Candidate notebook: a three-helix minibinder on a MarR-family regulator

The surface covered by the binder is a mostly helical patch of the target, rich in arginine and lysine, with a short loop and a few greasy side chains among the charges. The target is a putative transcriptional regulator of the MarR family from Deinococcus; proteins of this family typically bind DNA. Every structure and binding outcome below was computed by a structure prediction model, and none was measured.

Target sequence: MTQNLTKPALPKVTLDLEDQLCFDLYAAARLITSAHRPFLLPLNLTYPQYVVMLTLWQHGPQTVTELGEYLHLDSGTLSPLLKRLETTGYVTRSKSALDERATIIELTPAGAALKERVTDVPSAVACQVGLKPEEKQKMQEQLRAMIARLSGDR

Starting binder, 87 residues: SEDEKKFEELAKDAEELLSKLVEKYAGTDFTKEEILDILSKVIDEFYKEAKKRFEGKGLDEKIYEFNEFLDELTPYQVKEFEKKKNQ

Predicted starting complex, target first:
């Protein structure tokens, strides 16, 4: 068999499970999400709802489109999450005064107050993960670069 | 366990009721926003019932996973509503 030396070589990844970066990411995400369970269950929050709340606590009111950009979620996934948060009483949804096609998401007083109940959650989960500060920073940089590449950002 | 079986029945009932609501309202003048509102309220009641009946019975992990399932079920059912409304 002749080798095609002008063709770009694909990365060599075996079918062995330990060679599967994608499985490692899936397992890590599932386990890290699961580690939030004792803190989020009493608050009636799922992890995706929790990261919506994190965004609103940090940045204030956002359009659905802006939330989707922060969270890498499309409106088809995000709108039902936001409606559940509204029904639970943590956010409101309203039309933008500047653009009636834009939906603005804002914290309710209950949603704003909830921040104080989760102050220690990131540190508690980080303790279970056990990464040194330098390791965490490097991993975040690498994951953010991967996300940018997969979402079409450069 | 008997509690685990009853929990699984509750989860099946939630999925079936949402599907029935989609079928019912797809043939009406209900909008996407109106069906989303109804499904969200029904899901909230199922989640409350799951906590009421099963919290503290060794099923807290399943209750949490059920809340995650309900987050995924809603957008799926809204898409089904839109498909049926266009038929």
């Amino acid at each position: 068999m002749t080798q095609n030396l002008t063709k770009p070589a694909l990365p060599k990844v075996t079918l062995d499970l330990e060679d599967q970066l994608c499985f490692d990411l899936y397992a890590a995400a599932r386990l890290i999400t699961s580690a939030h369970r004792p803190f989020l269950l009493p608050l009636n929050l799922t992890y995706p709802q929790y990261v919506v709340m994190l965004t609103l606590w940090q940045h204030g009111p956002q359009t659905v489109t802006e939330l989707g950009e922060y969270l890498h979620l499309d409106s088809g996934t995000l709108s039902p999450l936001l409606k559940r948060l509204e029904t639970t009483g943590y956010v409101t949804r309203s039309k933008s005064a500047l653009d009636e096609r834009a939906t603005i998401i804002e914290l309710t007083p209950a949603g704003a107050a909830l921040k104080e109940r989760v102050t220690d959650v990131p540190s508690a989960v980080a303790c279970q993960v056990g990464l040194k500060p330098e390791e965490k920073q490097k991993m975040q940089e690498q994951l953010r670069a991967m996300i940018a590449r997969l979402s079409g950002d450069r | 366990s008997e509690d685990e079986k009853k929990f699984e029945e509750l989860a099946k009932d939630a999925e079936e009721l949402l599907s029935k609501l989609v079928e019912k309202y797809a043939g009406t003048d209900f909008t996407k926003e109106e069906i989303l509102d109804i499904l969200s309220k029904v899901i909230d009641e199922f989640y409350k019932e799951a906590k009421k009946r099963f919290e503290g019975k060794g099923l807290d992990e399943k209750i949490y996973e059920f809340n995650e399932f309900l987050d995924e079920l809603t957008p799926y059912q809204v898409k089904e509503f839109e498909k049926k409304k266009n038929q």

On the target, the patch comprised Arg37, Leu40, Leu41 and Pro42, the loop Asn44 to Thr46, then Tyr47 and Gln49, and a second stretch from Pro80 to Thr88, with Arg93 on a neighboring strand. The binder met it with its second and third helices. In helix 2, Glu33 and Asp37 paired with Arg93 and Lys83, while Lys51 reached Leu41 and Asn44. In helix 3, Tyr64 lay by Arg37 and Leu41, Asn67 and Asp71 engaged Arg84, and Thr74 and Pro75 sat against Pro80. The starting design was the first current lead.

1. The first candidate carried three mutations, Lys41 to Gln, Lys51 to Glu and Pro75 to Val, and was far inferior by the score, so the starting design stayed the current lead. Before the change, Lys41 only brushed the target's Thr87, Lys51 hydrogen-bonded to Asn44 and to the backbone of Leu41, and Pro75 rested against Pro80. The model gave no reliable placement for the new side chains, so their contacts cannot be read. Reversing the charge at 51 may have contributed, but the three effects cannot be separated.

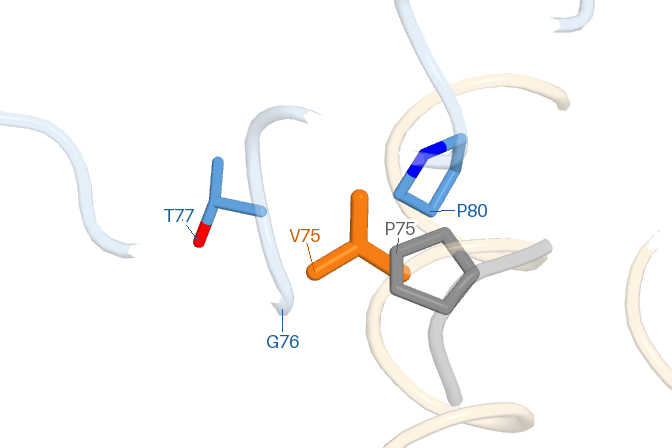
Close-up of Pro75 to Val near the target's Gly76, Thr77 and Pro80, with the old side chain in gray, the new one in orange and the target's residues in blue. These views use one predicted model apiece and draw its polar contacts as dashes; the text goes by what most predictions agree on, which may be fewer bonds.

2. Next came Tyr47 to Phe, Thr74 to Leu and Lys84 to Leu, all in one candidate. It was predicted to strengthen binding by a large margin and became the current lead. Phe47 kept the contact with the target's Asn44 that Tyr47 had made. Leu74 still lay against Pro80 and now also met Arg84, while position 84 had no steady target contact before or after. Elsewhere, the binder's Ser40 gained a hydrogen bond to Thr87, and Asp37 lost its packing against Lys83 but not its salt bridge. The larger, greasier side chain at 74 may have helped, though no single mutation can be credited.

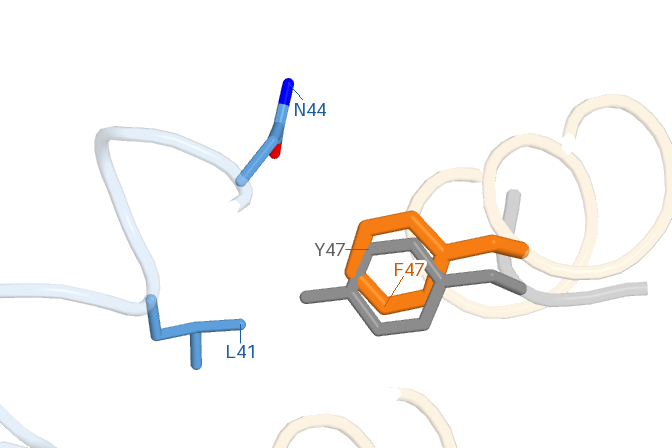
Close-up of Tyr47 to Phe, with the target's Leu41 and Asn44.

3. A single mutation followed, Lys51 to Ser. Predicted affinity was far lower, and the current lead was kept. Lys51 had used its long side chain to hydrogen-bond to the target's Asn44 and to the backbone of Leu41. Ser51 had no trustworthy placement in the model. Serine is much shorter, so it probably could not span the same distance.

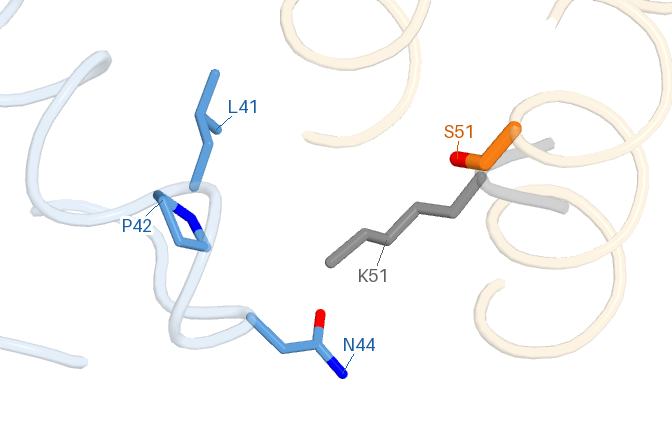
Close-up of Lys51 to Ser, with the target's Leu41, Pro42 and Asn44.

4. This candidate changed three neighbors on helix 3: Asn67 to Lys, Glu68 to Trp and Asp71 to Asn. It ranked far lower than the current lead, which did not change. Asn67 had touched Thr46 and hydrogen-bonded to Arg84 through both its side chain and its backbone. Glu68 had paired with Arg37, and Asp71 had joined a salt bridge to Arg84 with hydrogen bonds to Thr46 and Gln49. No dependable pose emerged for the replacements. Together they removed two negative charges and added a positive one facing target arginines, a likely but unproven cause.

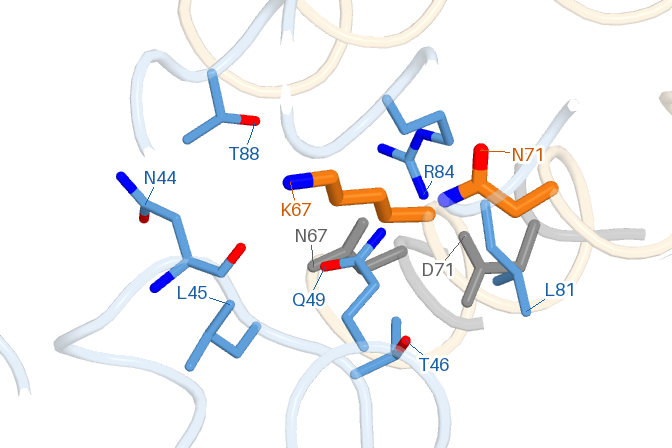
Close-up of Asn67 to Lys and Asp71 to Asn, laid onto the earlier design's pose, with target residues including Thr46, Gln49, Leu81 and Arg84.

5. Glu33 to Arg was tested alone and was predicted to be strongly deleterious; the current lead stood. Glu33, near the start of helix 2, had formed salt bridges with the target's Lys83 and Arg93. The model could not place Arg33 with confidence. A positive side chain there would be expected to repel the two positive residues that glutamate had attracted.

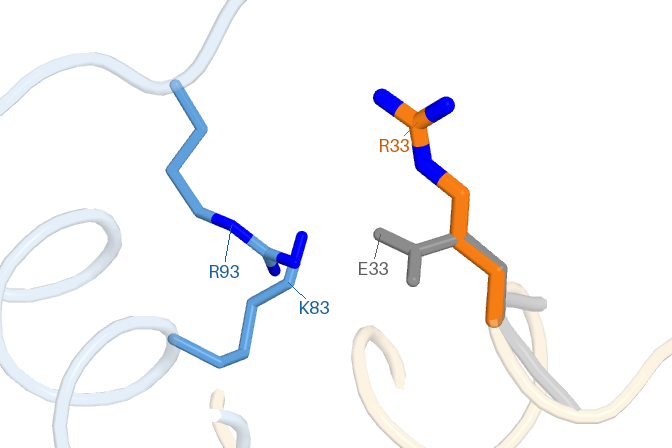
Close-up of Glu33 to Arg, laid onto the earlier design's pose, with the target's Lys83 and Arg93.

6. Glu33 to Asp, Glu65 to Asp and Asn67 to Met were combined in one candidate, which was predicted to weaken binding greatly and was not carried forward. Here the pose could be read. Asp33 no longer held a steady contact, whereas Asp65 kept the salt bridge to Arg37. Met67 settled against Asn44, Leu45 and Thr46 but lost both hydrogen bonds to Arg84, and Asp71 nearby gave up its contacts with Thr46 and Leu81. Methionine's nonpolar side chain cannot replace asparagine's hydrogen bond, which may be part of the loss, but the mutations were not separated.

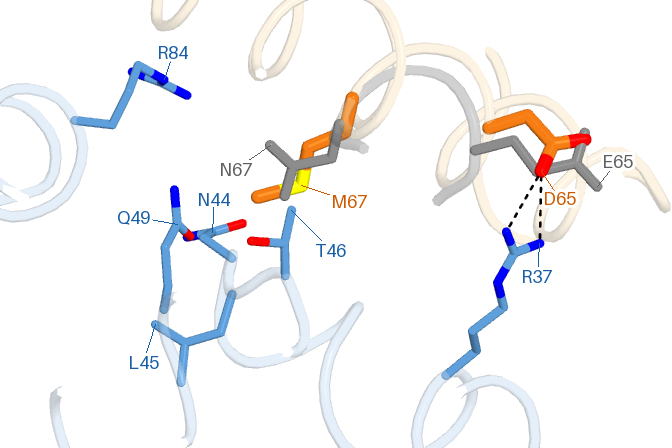
Close-up of Asn67 to Met and Glu65 to Asp, with target residues including Arg37, Thr46 and Arg84.

7. With Glu68 to Pro, the only mutation in this candidate, the score was far inferior, and the current lead remained. Glu68 sits in the middle of helix 3 and had formed a salt bridge with the target's Arg37. Pro68 received no confident placement. Proline carries no charge and tends to disrupt helices, so both the pairing and the helix itself may have suffered.

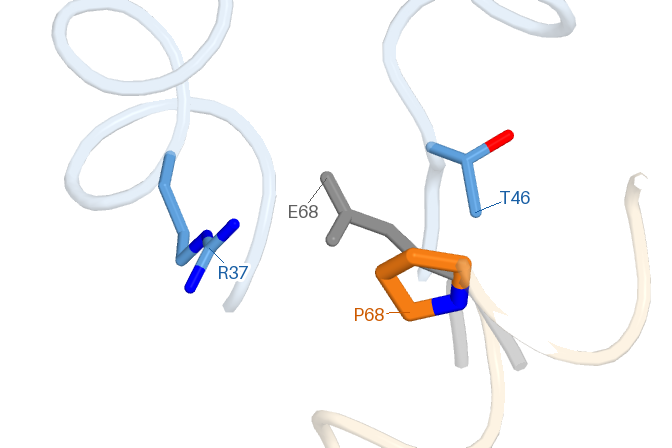
Close-up of Glu68 to Pro, with the target's Arg37 and Thr46.

8. Glu61 to Asp, again a lone mutation, was predicted to be beneficial, and this candidate became the current lead. The contacts do not explain why. Glu61 had formed a salt bridge with the target's Arg37, while the shorter Asp61 kept the negative charge but only grazed that arginine.

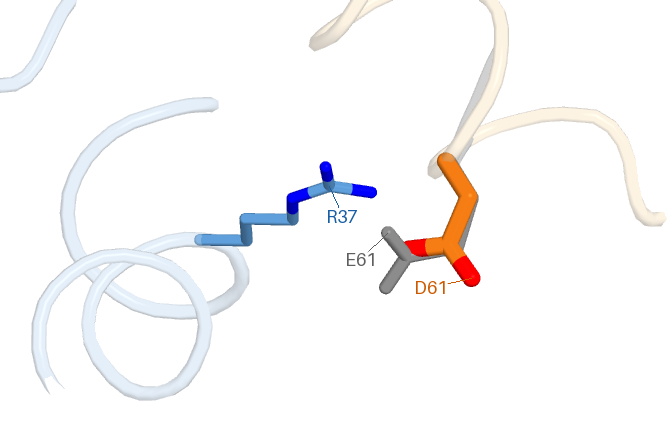
Close-up of Glu61 to Asp, with the target's Arg37.

9. Pro75 to Ala ranked lower than the current lead and was dropped. Ala75 still lay against the target's Pro80, as Pro75 had. Farther away, the binder's Ile43 gained contact with Arg84, but Lys51 lost its hydrogen bond to the backbone of Leu41. Alanine's smaller side chain may fill the space beside Pro80 less well.

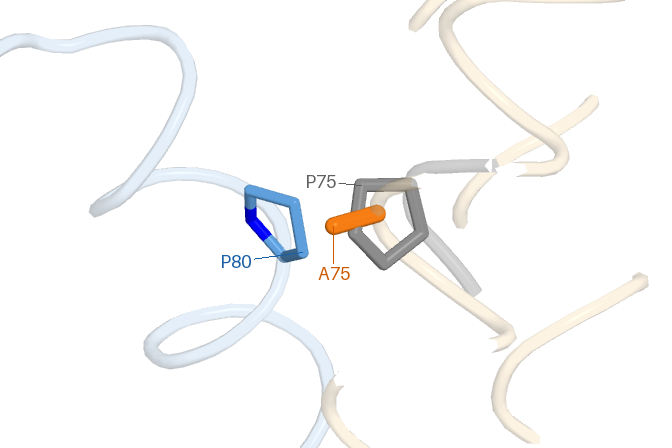
Close-up of Pro75 to Ala, with the target's Pro80.

10. Glu33 to Asp, now on its own, was predicted to be neutral, and the current lead was retained. This was despite a visible change: Glu33 had paired with Lys83 and Arg93, and Asp33 held neither steadily. Aspartate is shorter but keeps the negative charge, which may be enough to suit this positive corner of the target.

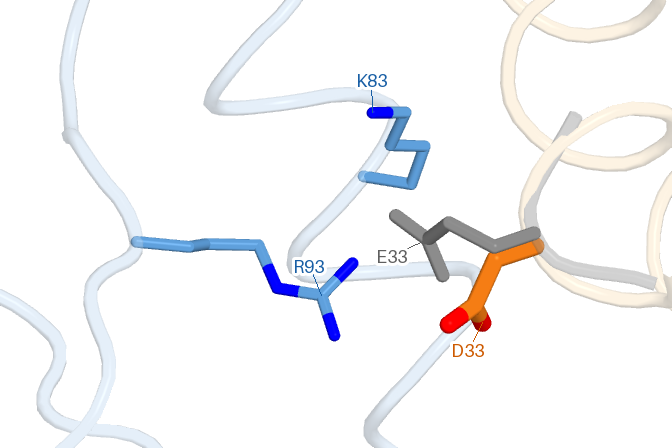
Close-up of Glu33 to Asp, with the target's Lys83 and Arg93.

11. Glu55 to Pro, in the loop between helices 2 and 3, gave a far lower predicted affinity, leaving the current lead in place. Neither side chain had a steady target contact. The binder's Glu68 gained a salt bridge with Arg37, while Lys51 lost its hydrogen bond to the backbone of Leu41. The contacts account poorly for so large a drop; proline's rigidity may have disturbed the loop.

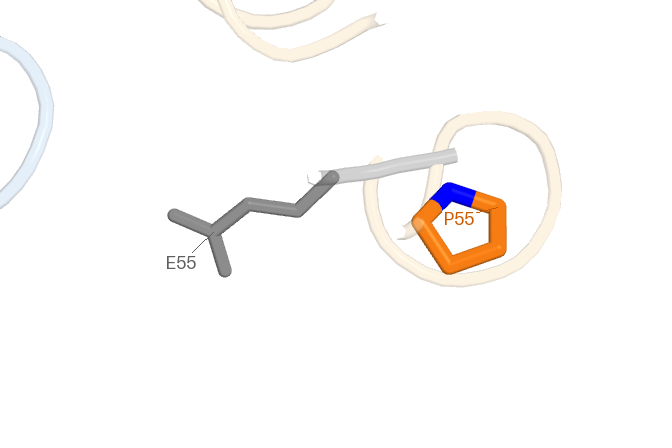
Close-up of Glu55 to Pro, where no target residue is close enough to be drawn.

12. Glu33 to Asp, Ser40 to Ala and Asp71 to Gln went in together, and the candidate was far inferior by the score; the current lead held. This time Asp33 kept both salt bridges. Ala40 lost the hydrogen bond to Thr87 and moved from Lys83 to Arg84. Gln71 hydrogen-bonded to Gln49, Arg84 and the backbone of Pro80, but its contacts with Thr46 were gone. Being neutral, it also could not keep aspartate's salt bridge to Arg84, a plausible though not isolated reason for the drop.

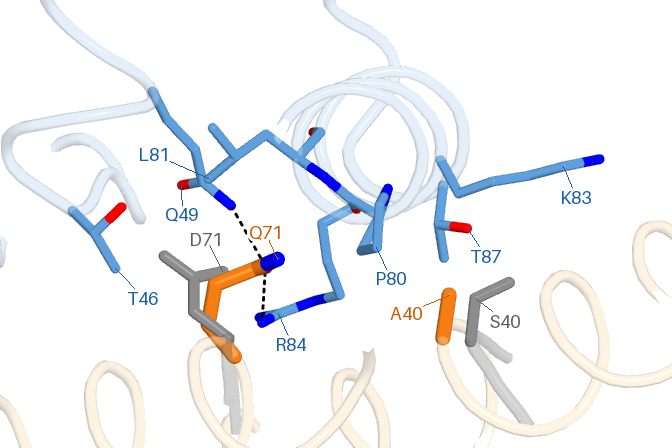
Close-up of Asp71 to Gln and Ser40 to Ala, with target residues including Gln49, Lys83, Arg84 and Thr87.

13. Asp37 to Ala, Ser40 to Pro and Glu65 to Asp made up the next candidate, which was predicted to weaken binding and was set aside. Ala37 merely skimmed Lys83, where Asp37 had formed a salt bridge. Pro40 stayed against Lys83 but lost the hydrogen bond to Thr87, and Asp65 kept its pairing with Arg37. Glu33, though unmutated, lost its salt bridges to Lys83 and Arg93. Less negative charge facing Lys83 probably mattered, but the shares are unknown.

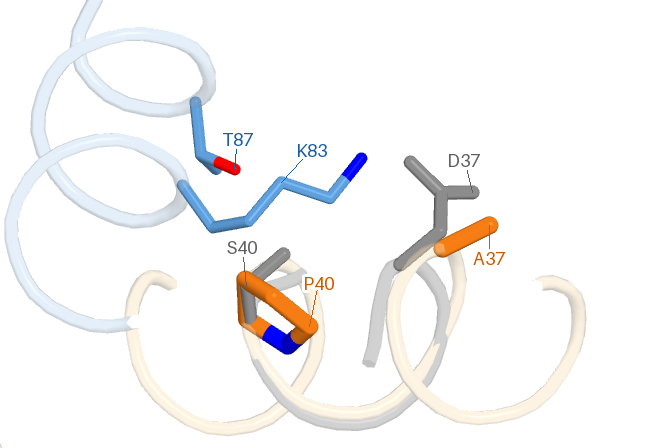
Close-up of Ser40 to Pro and Asp37 to Ala, with the target's Lys83 and Thr87.

14. Leu74 to Phe was predicted to be deleterious, and the current lead stayed. Phe74 touched more of the target than Leu74 had, adding Lys83 to Pro80 and Arg84. Yet Lys51 lost its hydrogen bonds to Asn44 and to the backbone of Leu41. The bulkier aromatic ring may have shifted the binder slightly, trading those bonds for local contact.

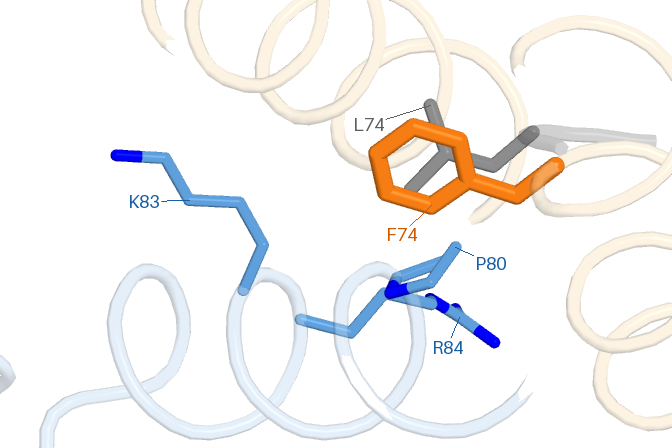
Close-up of Leu74 to Phe, with the target's Pro80, Lys83 and Arg84.

15. Lys41 to Ser, Asp60 to Leu and Asp71 to Tyr formed another triple candidate, which ranked far lower and did not displace the current lead. Lys41 had only brushed Thr87, Asp60 had lain against Leu41, and Asp71 had held Arg84, Thr46 and Gln49. None of the new side chains could be placed reliably. Losing two negative charges, one of them paired with Arg84, is a reasonable suspect.

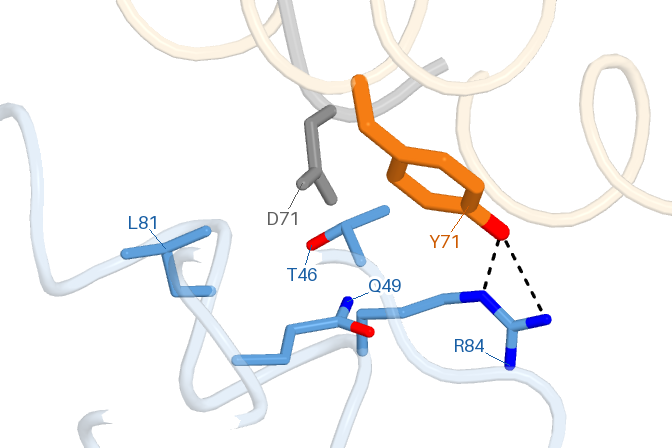
Close-up of Asp71 to Tyr, with the target's Thr46, Gln49, Leu81 and Arg84.

The best design overall was therefore the candidate from paragraph 8, which differs from the start by Tyr47 to Phe, Glu61 to Asp, Thr74 to Leu and Lys84 to Leu. It ranked far higher than the starting design, with a confidently predicted interface.

Final binder: SEDEKKFEELAKDAEELLSKLVEKYAGTDFTKEEILDILSKVIDEFFKEAKKRFEGKGLDDKIYEFNEFLDELLPYQVKEFEKLKNQ

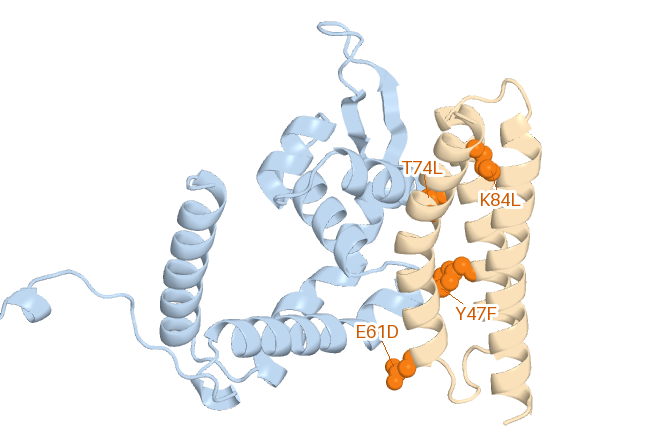
The whole final complex, with the target in pale blue, the binder in pale orange and the side chains that differ from the start as orange spheres.

What this target wants, as far as the predictions go, is negative charge set against its arginines and lysines. Position 33 favors an acid: aspartate did as well as glutamate, while arginine was strongly disfavored. Position 71 appears to need aspartate, since asparagine, glutamine and tyrosine all came with large predicted losses, though always beside other mutations. Asp37 probably helps in the same way, on thinner evidence. Position 51 favors a long, positive lysine that reaches Asn44 and the backbone of Leu41; serine alone was costly. At 67, asparagine's polar side chain looks preferable to lysine or methionine, again only from combined mutations. Beside Pro80, the predictions favor a mid-sized greasy leucine at 74 over phenylalanine, and proline at 75 over alanine. Proline is best avoided at 68, within helix 3, and at 55, in the loop, where a residue with no target contact still mattered.